Side-chain changes in a minibinder against the ChsH2 OB-fold protein

The starting design was an 85-residue helical minibinder, set against the ChsH2 C-terminal OB-fold domain-containing protein from Mycobacteriales. Every structure described here was predicted, and every binding outcome was inferred from those structures, with nothing measured.

Target sequence: MDSVAVDETLFAQLDPPLLSGSGCAECGVVVFPAAQRCPGCAGVDVVRQALPGRGTVWTWTRQSFAPKPPFEAPASGFEPFVVGYVDLGSVLVESRIVGEVAIGDQVELCLLDVSDTEFTFAFEKVSPDRVAS

Starting design: MKELLDILRNIQTDFKSFEERYDYYDRIERELEKVVEEYPDDENLRNFLESIRKIKKELLEGKFYDRDYFRLLGFMRDYLEYNYQ

Modelled complex:
């Protein structure tokens, strides 16, 4: 199955996946997605950088209802999902979060298929196998 | 609920001082505490309250996540209007 990123500019690399943000050389503010100007000081000396692949859940909400019109629910019905912010240390990233999580849980970046041919990013709880040595 | 929604329907994005900014989120926290007490089974409301408390802590630490904070407030408004209107 050959999938491509919906927006490849969001990624610094794909194996393992890492997001591409930008850091301001003047004030040190880091943002995602990468920006051409620093939102903290309006400076233009911003440099793309790979963001950490693991972080902690800062907050989350469960979407338990269909989006408002003009959205039409699929024939199979609406399935609840989680959206939240993940703290990567220097930046909060808004993302889908896969699986059951609590605030403070460690999560890692993963790829989420949006069609047979396209993927985007999400975060998922770090597997117990991968946490333990 | 009405007081919280009144605040969120007119999200403030400019502040003249740190104290004004901090008091704004403090007011949101107080109103949201009342809402959480009214609907204790709603996990999203509890998470919103915890998020507001984290914002207040981060402001004391000098963090600059204002755009993320404003987006969270907008999502909270939309959530409340959809589920409690």
């Amino acid at each position: 199955m050959d999938s491509v990123a919906v927006d490849e500019t969001l990624f610094a690399q794909l194996d393992p996946p890492l997001l591409s943000g930008s850091g301001c050389a003047e004030c040190g503010v880091v943002v995602f997605p990468a920006a051409q100007r620093c939102p903290g000081c309006a400076g233009v000396d911003v440099v793309r950088q790979a963001l950490p692949g693991r972080g902690t859940v800062w907050t989350w909400t469960r979407q338990s209802f269909a989006p408002k019109p003009p959205f039409e629910a699929p024939a199979s019905g609406f399935e609840p999902f989680v959206v939240g912010y993940v703290d990567l240390g220097s930046v909060l990233v808004e993302s889908r979060i896969v699986g059951e999580v609590a605030i403070g849980d460690q999560v890692e970046l993963c790829l989420l298929d949006v069609s047979d041919t396209e993927f985007t990013f999400a975060f998922e709880k770090v597997s117990p196998d991968r946490v333990a040595s | 609920m009405k007081e919280l929604l009144d605040i969120l329907r007119n999200i403030q994005t400019d502040f003249k001082s740190f104290e004004e900014r901090y008091d704004y989120y403090d007011r949101i926290e107080r109103e949201l505490e009342k809402v959480v007490e009214e609907y204790p089974d709603d996990e999203n409301l509890r998470n919103f309250l915890e998020s507001i408390r984290k914002i207040k802590k981060e402001l004391l630490e000098g963090k600059f996540y204002d755009r993320d904070y404003f987006r969270l407030l907008g999502f909270m408004r939309d959530y409340l209007e959809y589920n409690y209107q």

The binder laid its third and fourth helices across the target's strands. Helix 3 followed the strand running from target Trp58 to Gln63. Binder Asn44 and Asn47 hydrogen-bonded to its backbone, while binder Ser51, Lys54, Ile55 and Glu58 gathered around target Trp58. Tyr65, in the binder's connecting loop, rested on target Leu92, and helix 4 stretched from target Tyr85 and Glu94 to Phe65 in a target loop. Each design below was made from the best sequence so far, called the parent sequence, and compared with it.

Design 1. Leu72Phe, in helix 4, was predicted to improve binding greatly. The leucine had only grazed target Trp58 and Tyr85, whereas the phenylalanine packed against both and against Thr59. The larger, flat ring probably filled space that leucine had left open between the two aromatic residues. Elsewhere, binder Lys54 and Tyr65 gained hydrogen bonds to the target backbone, while binder Asp68 let go of target Tyr85. This design became the parent sequence.

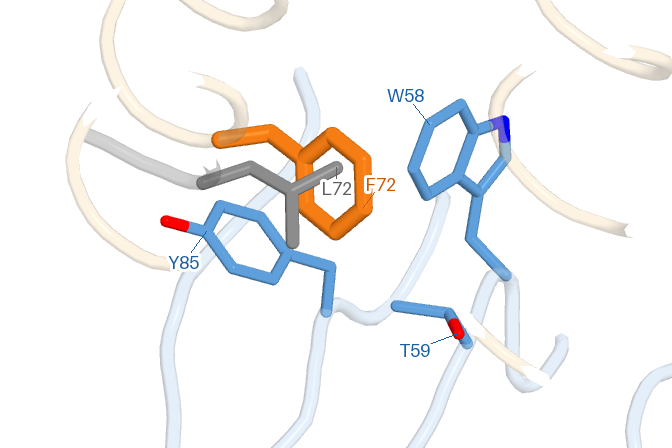
Leu72Phe with target Trp58, Thr59 and Tyr85, showing the old side chain in gray, the new one in orange and the target residues in blue. Each close-up shows one of several predicted models, with close polar atoms joined by dashes; only those that persist from model to model count as bonds in the text.

Design 2. Glu81Arg, late in helix 4, left predicted binding about the same. The glutamate had brushed target Lys68, and the arginine found no lasting partner. Reversing a charge seemed to matter little this far out on the rim, and the change was not kept.

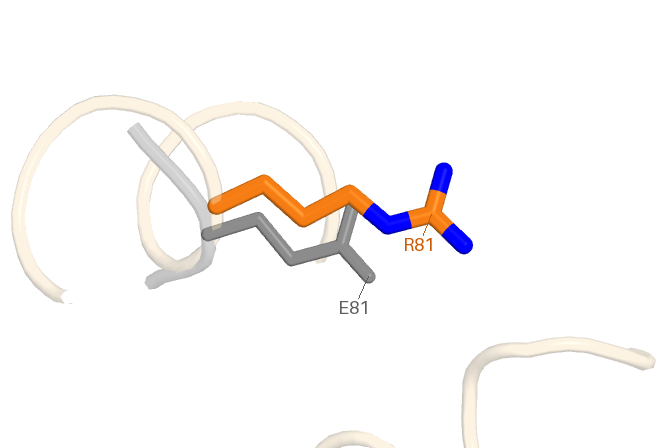
Glu81Arg, with no target residue near enough to be drawn.

Design 3. Ser51Met, in helix 3, was predicted to impair binding severely. The serine had sat against target Trp58 and hydrogen-bonded to Thr59. With methionine, the binder could not be placed reliably on the target, so there were no new contacts to interpret. A likely reason was that the helix ran too close to the strand here to admit a long side chain. The parent sequence kept its serine.

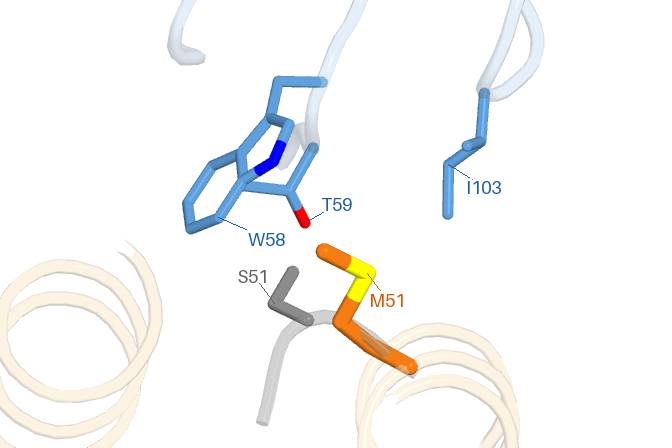
Ser51Met beside target Trp58, Thr59 and Ile103.

Design 4. With Glu43Tyr, near the start of helix 3, predicted binding was impaired. Both side chains lay against target Trp60, so the contacts did not explain the loss. The glutamate had formed a salt bridge with target Arg62 in the starting design, which hinted that its charge was useful, although that bridge was absent from the model of the parent sequence. The change was dropped.

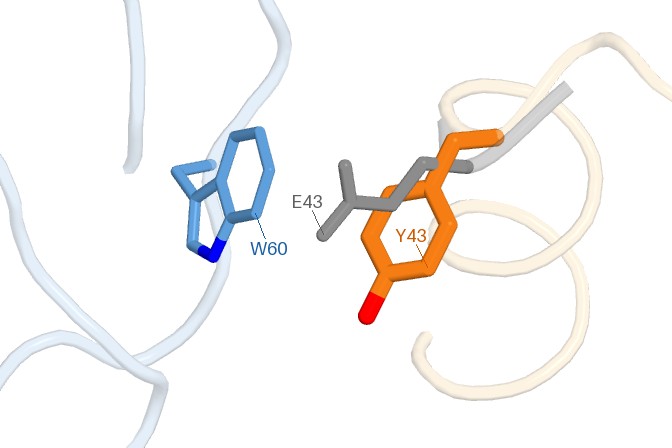
Glu43Tyr next to target Trp60.

Design 5. Tyr65His, in the loop between helices 3 and 4, made no appreciable difference to predicted binding. The tyrosine had hydrogen-bonded to the backbone of target Gly89 and touched Ser90 and Leu92. The smaller histidine kept only the Ser90 contact, suggesting that the others were dispensable in this setting. Tyrosine stayed in the parent sequence.

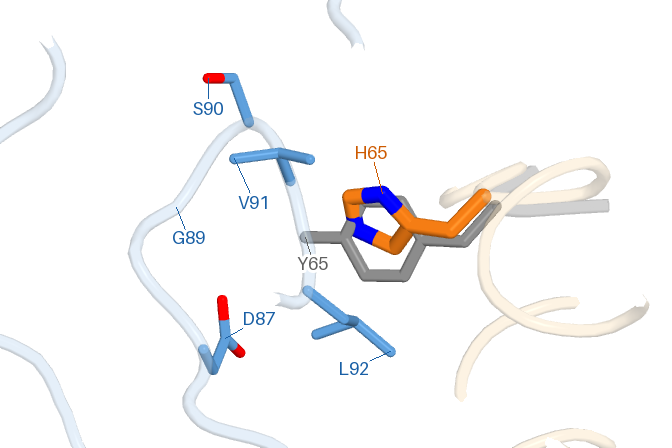
Tyr65His with target Asp87, Gly89, Ser90, Val91 and Leu92.

Design 6. Predicted binding held steady with Lys54Asn, in helix 3. The lysine had lain along target Trp58 and bonded to its backbone, while the shorter asparagine scarcely reached that residue. Binder Tyr82 also lost its contacts with target Ala66 and Lys68. It was unclear from the contacts why these losses cost so little. The change was not carried forward.

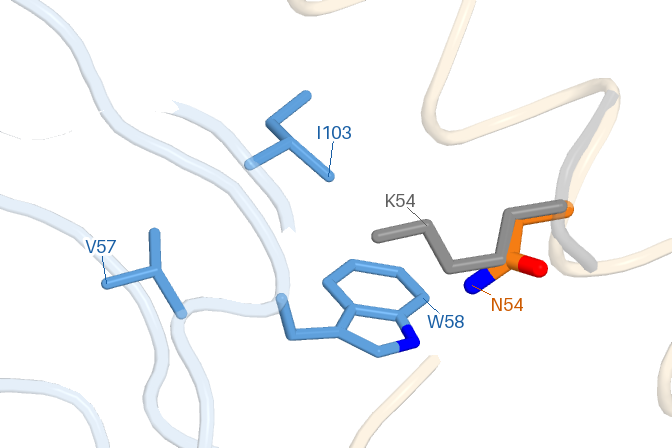
Lys54Asn near target Val57, Trp58 and Ile103.

Design 7. Phe64Lys, in the connecting loop, was predicted to improve binding. The phenylalanine had made no consistent contact with the target. The lysine hydrogen-bonded to the backbone of target Cys27 and lay against Val29, and neighboring binder Tyr65 picked up target Val91. Lysine may have suited the spot because its flexible hydrocarbon stem can cover a nonpolar side chain while its amino group reaches a backbone carbonyl. The change joined Leu72Phe in the parent sequence.

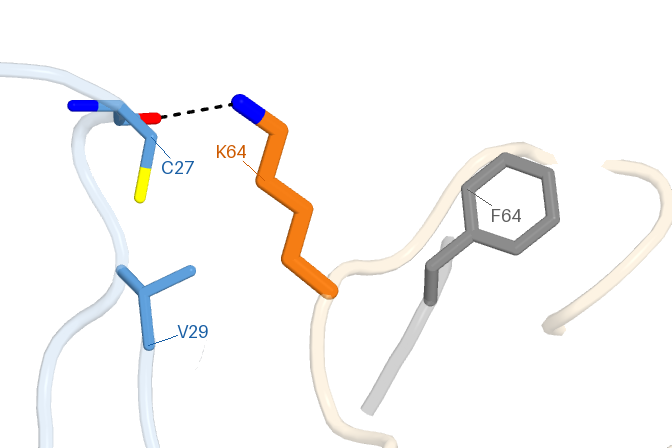
Phe64Lys with target Cys27 and Val29.

Design 8. Phe72Arg, in helix 4, sharply impaired predicted binding. Where the phenylalanine had nestled against target Trp58, Thr59 and Tyr85, the arginine gave no dependable model of the complex. Burying a charged group in this largely aromatic site would probably strip away its water without supplying an opposite charge. Phenylalanine was retained.

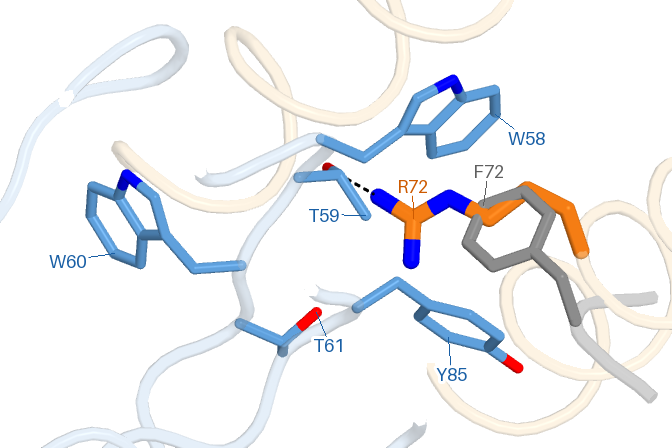
Phe72Arg among target Trp58, Thr59, Trp60, Thr61 and Tyr85.

Design 9. Tyr82Gln, near the end of helix 4, was predicted to leave binding much as it was. The glutamine leaned on target Phe65 as the tyrosine had, so that contact did not appear to need an aromatic ring. A salt bridge also formed between binder Glu43 and target Arg62, without evident benefit. The parent sequence stood.

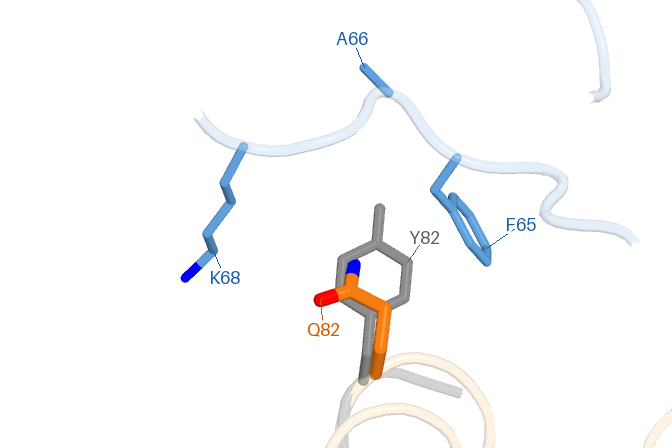
Tyr82Gln beside target Phe65, Ala66 and Lys68.

Design 10. Tyr82Leu had a neutral effect on predicted binding. The leucine gave up the tyrosine's contact with target Phe65 and settled against target Lys68. One modest contact at the edge of the interface seemed as good as another, and the change was set aside.

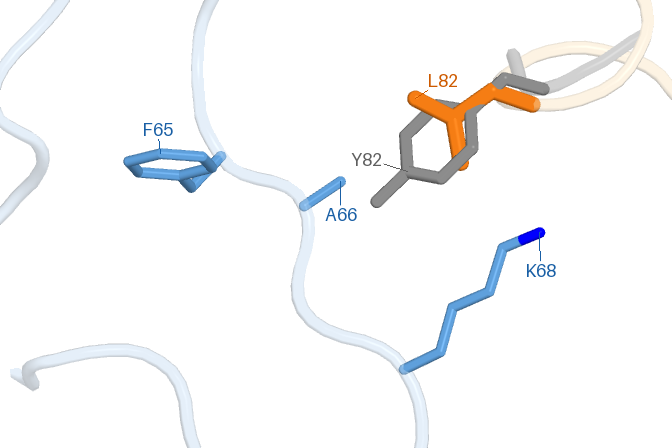
Tyr82Leu with target Phe65, Ala66 and Lys68.

Design 11. After Tyr82Glu, predicted binding was again about level. The glutamate lost the packing against target Phe65 and only skimmed Lys68, while binder Arg71 gained contact with target Tyr85. Since polar, nonpolar and acidic replacements had all been tolerated, binder position 82 probably contributed little. It remained tyrosine.

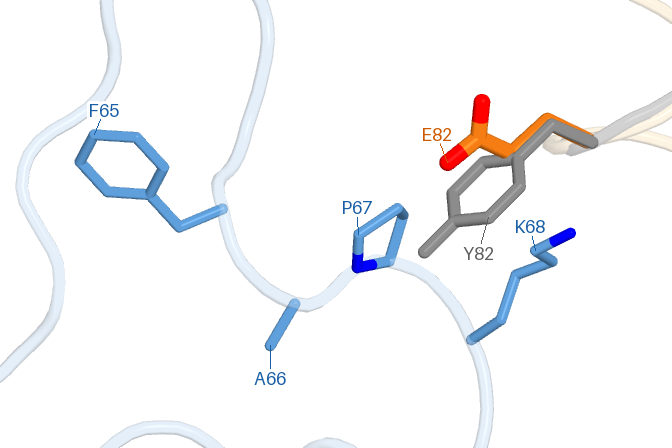
Tyr82Glu alongside target Phe65, Ala66, Pro67 and Lys68.

Design 12. Asn44Asp, in helix 3, was predicted to impair binding. Both residues touched target Thr61 and hydrogen-bonded to the backbone of Arg62, so the contacts alone gave no reason. Aspartate has nearly the shape of asparagine but carries a charge and lacks the amide's hydrogen-bond donor. That charge may have been costly so close to the target strand and to the binder's own acidic Asp41, Asp42 and Glu43. The asparagine was kept.

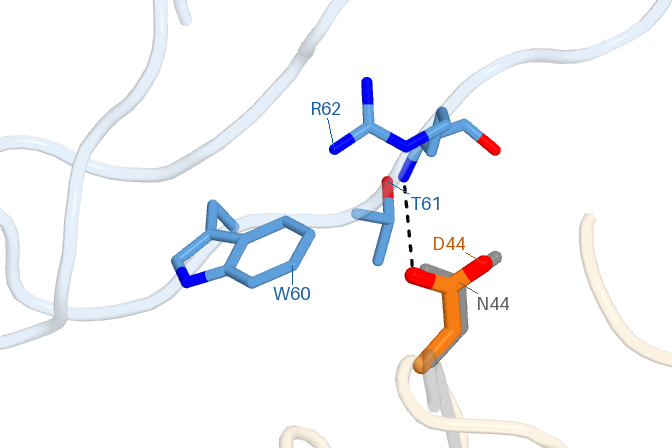
Asn44Asp with target Trp60, Thr61 and Arg62.

Design 13. Ile55Val, in helix 3, neither improved nor impaired predicted binding. Although one carbon smaller, the valine still reached target Trp58, and either branched, nonpolar side chain seemed adequate there. Binder Glu43 gained a salt bridge to target Arg62, and binder Asn47 gained packing against target Trp60. The change was not adopted.

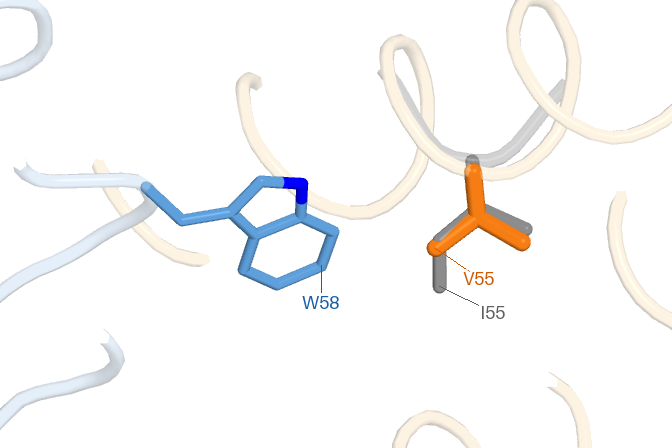
Ile55Val next to target Trp58.

Design 14. Asp78Leu, in helix 4, left predicted binding essentially unchanged. Neither residue engaged the target in a sustained way, so the added nonpolar surface presumably had nothing to cover. The parent sequence kept its aspartate.

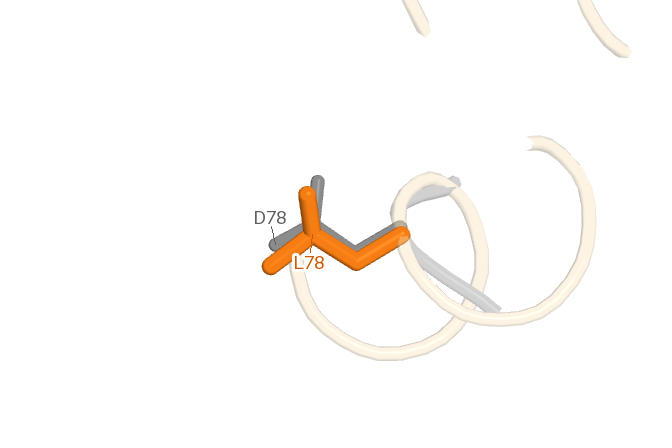
Asp78Leu, with no target residue close enough to appear.

Design 15. Tyr65Lys, in the connecting loop, was predicted to bind about as well as the parent sequence. The lysine replaced the tyrosine's hydrogen bond to target Asp87 with a salt bridge, and preserved the contacts with Gly89, Ser90 and Leu92. It no longer touched target Val91, and binder Tyr69 lost contact with target Trp58. The new charge pair may have offset the lost packing, though the histidine result suggested a simply tolerant position. The change was not kept.

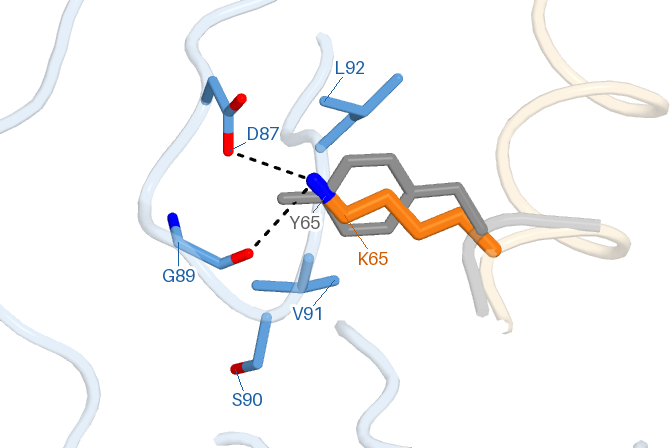
Tyr65Lys among target Asp87, Gly89, Ser90, Val91 and Leu92.

Design 16. Phe48Leu+Glu50Lys+Asp68Glu, with two changes in helix 3 and one in helix 4, was predicted to impair binding greatly. The three positions still touched target Thr61, Ile103 and Leu92, respectively, but Glu68 lacked the aspartate's hydrogen bond to the Leu92 backbone. Binder Lys54 also lost its bond to the backbone of target Trp58, and binder Lys64 and Tyr69 came away from target Val29 and Leu92. The longer acid may have fitted poorly, but the lost ring at 48 or the reversed charge at 50 could equally have been responsible. None of the three was carried forward.

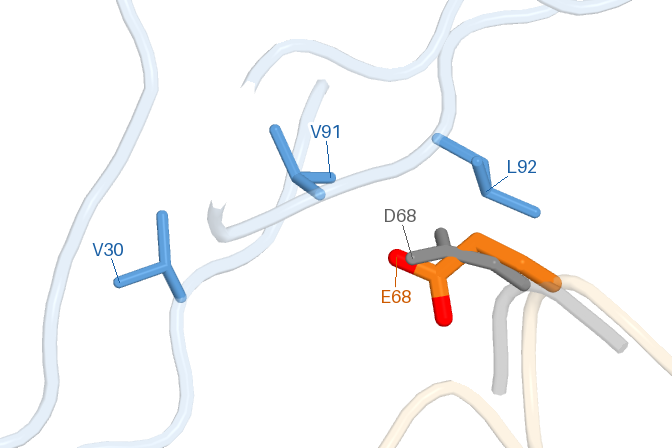
Asp68Glu with target Val30, Val91 and Leu92.

Design 17. Ser51Ala+Arg67Gln+Phe75His, with one change in helix 3 and two in helix 4, improved predicted binding. The alanine gave up the serine's hydrogen bond to target Thr59 but fitted against both Trp58 and Thr59. The glutamine kept the arginine's contact with target Pro39 and added a hydrogen bond to its backbone. The histidine covered target Thr61, Val83 and Tyr85, as the phenylalanine had, and also hydrogen-bonded to Thr61. Nearby, binder Arg71 and Tyr79 gained packing against target Glu94 and Thr61, respectively. Adding polar bonds while preserving packing plausibly helped, but no single change could be credited. All three entered the parent sequence.

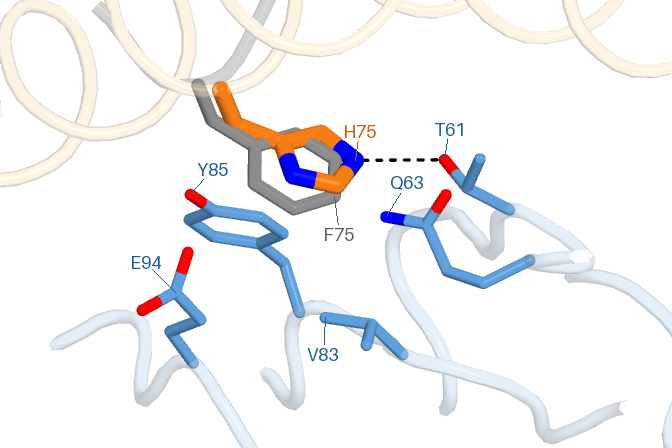
Phe75His with target Thr61, Gln63, Val83, Tyr85 and Glu94.

Design 18. Tyr69Trp, in helix 4, did not noticeably shift predicted binding. The tyrosine had spanned target Trp58 and Leu92, whereas the tryptophan met only Trp58. A larger ring apparently offered no better fit, and the tyrosine stayed.

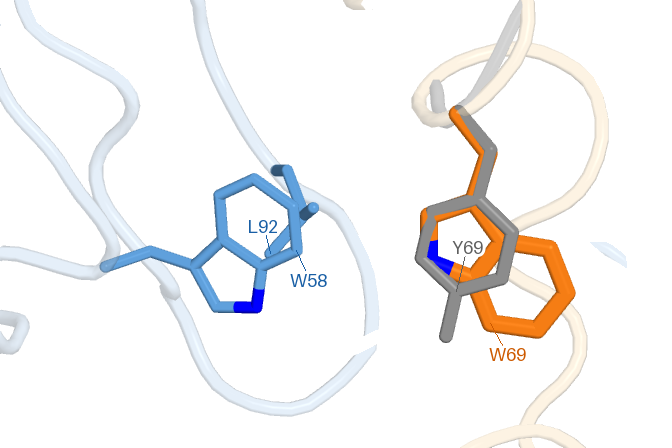
Tyr69Trp beside target Trp58 and Leu92.

Design 19. Asn47Ser, in helix 3, was predicted to impair binding by a wide margin. The serine kept a hydrogen bond to the backbone of target Trp60 and even added one to Thr59, so the local contacts did not account for the result. Farther off, binder Lys54 lost its bond to the backbone of target Trp58 and binder His75 lost target Val83, although binder Glu50 and Arg71 gained packing. The shorter side chain may have reached the strand only by shifting the binder. The asparagine was retained.

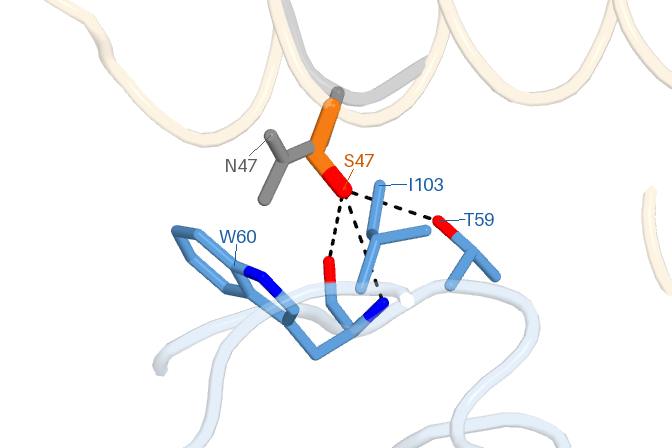
Asn47Ser with target Thr59, Trp60 and Ile103.

The best sequence overall was design 17, which carried Ser51Ala+Phe64Lys+Arg67Gln+Leu72Phe+Phe75His. Its interface was modelled with confidence, and it was predicted to bind far better than the starting design.

Final design: MKELLDILRNIQTDFKSFEERYDYYDRIERELEKVVEEYPDDENLRNFLEAIRKIKKELLEGKKYDQDYFRFLGHMRDYLEYNYQ

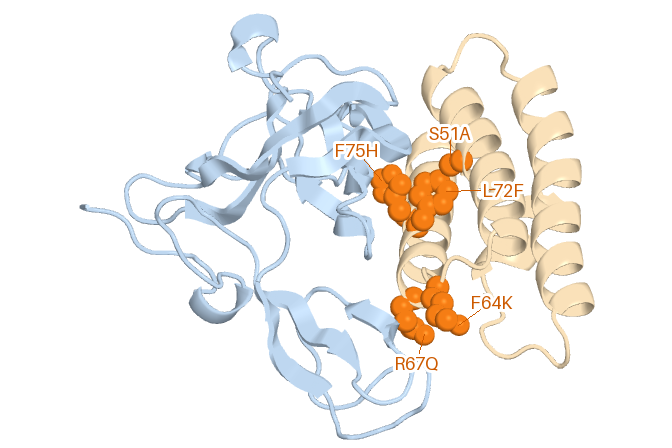
The whole final complex, with the target in pale blue, the binder in pale orange and the side chains that differ from the start as orange spheres.

Taken together, the predictions favored a binder that fitted closely along the target strand from Trp58 to Arg62 and filled the space beside target Trp58, Thr59 and Tyr85. Phenylalanine at binder position 72 served that site far better than leucine or arginine. Along helix 3, the predictions favored a small residue, serine or alanine, at 51, asparagines at 44 and 47 to bond with the target backbone, and glutamate over tyrosine at 43.

Around this core, they favored lysine at binder position 64, reaching toward target Val29. Glutamine at 67 and histidine at 75, each combining packing with a hydrogen bond, were favored as a set with alanine at 51. Binder positions 54, 55, 65, 69, 78, 81 and 82 tolerated the replacements tried but gained nothing from them.

The changes to avoid, by these predictions, were a long side chain at 51, a charged one such as arginine at 72, serine at 47, aspartate at 44, tyrosine at 43, and the combination Phe48Leu+Glu50Lys+Asp68Glu. At the two asparagines facing the target backbone, even a small polar substitute that kept the hydrogen bond was predicted to weaken binding.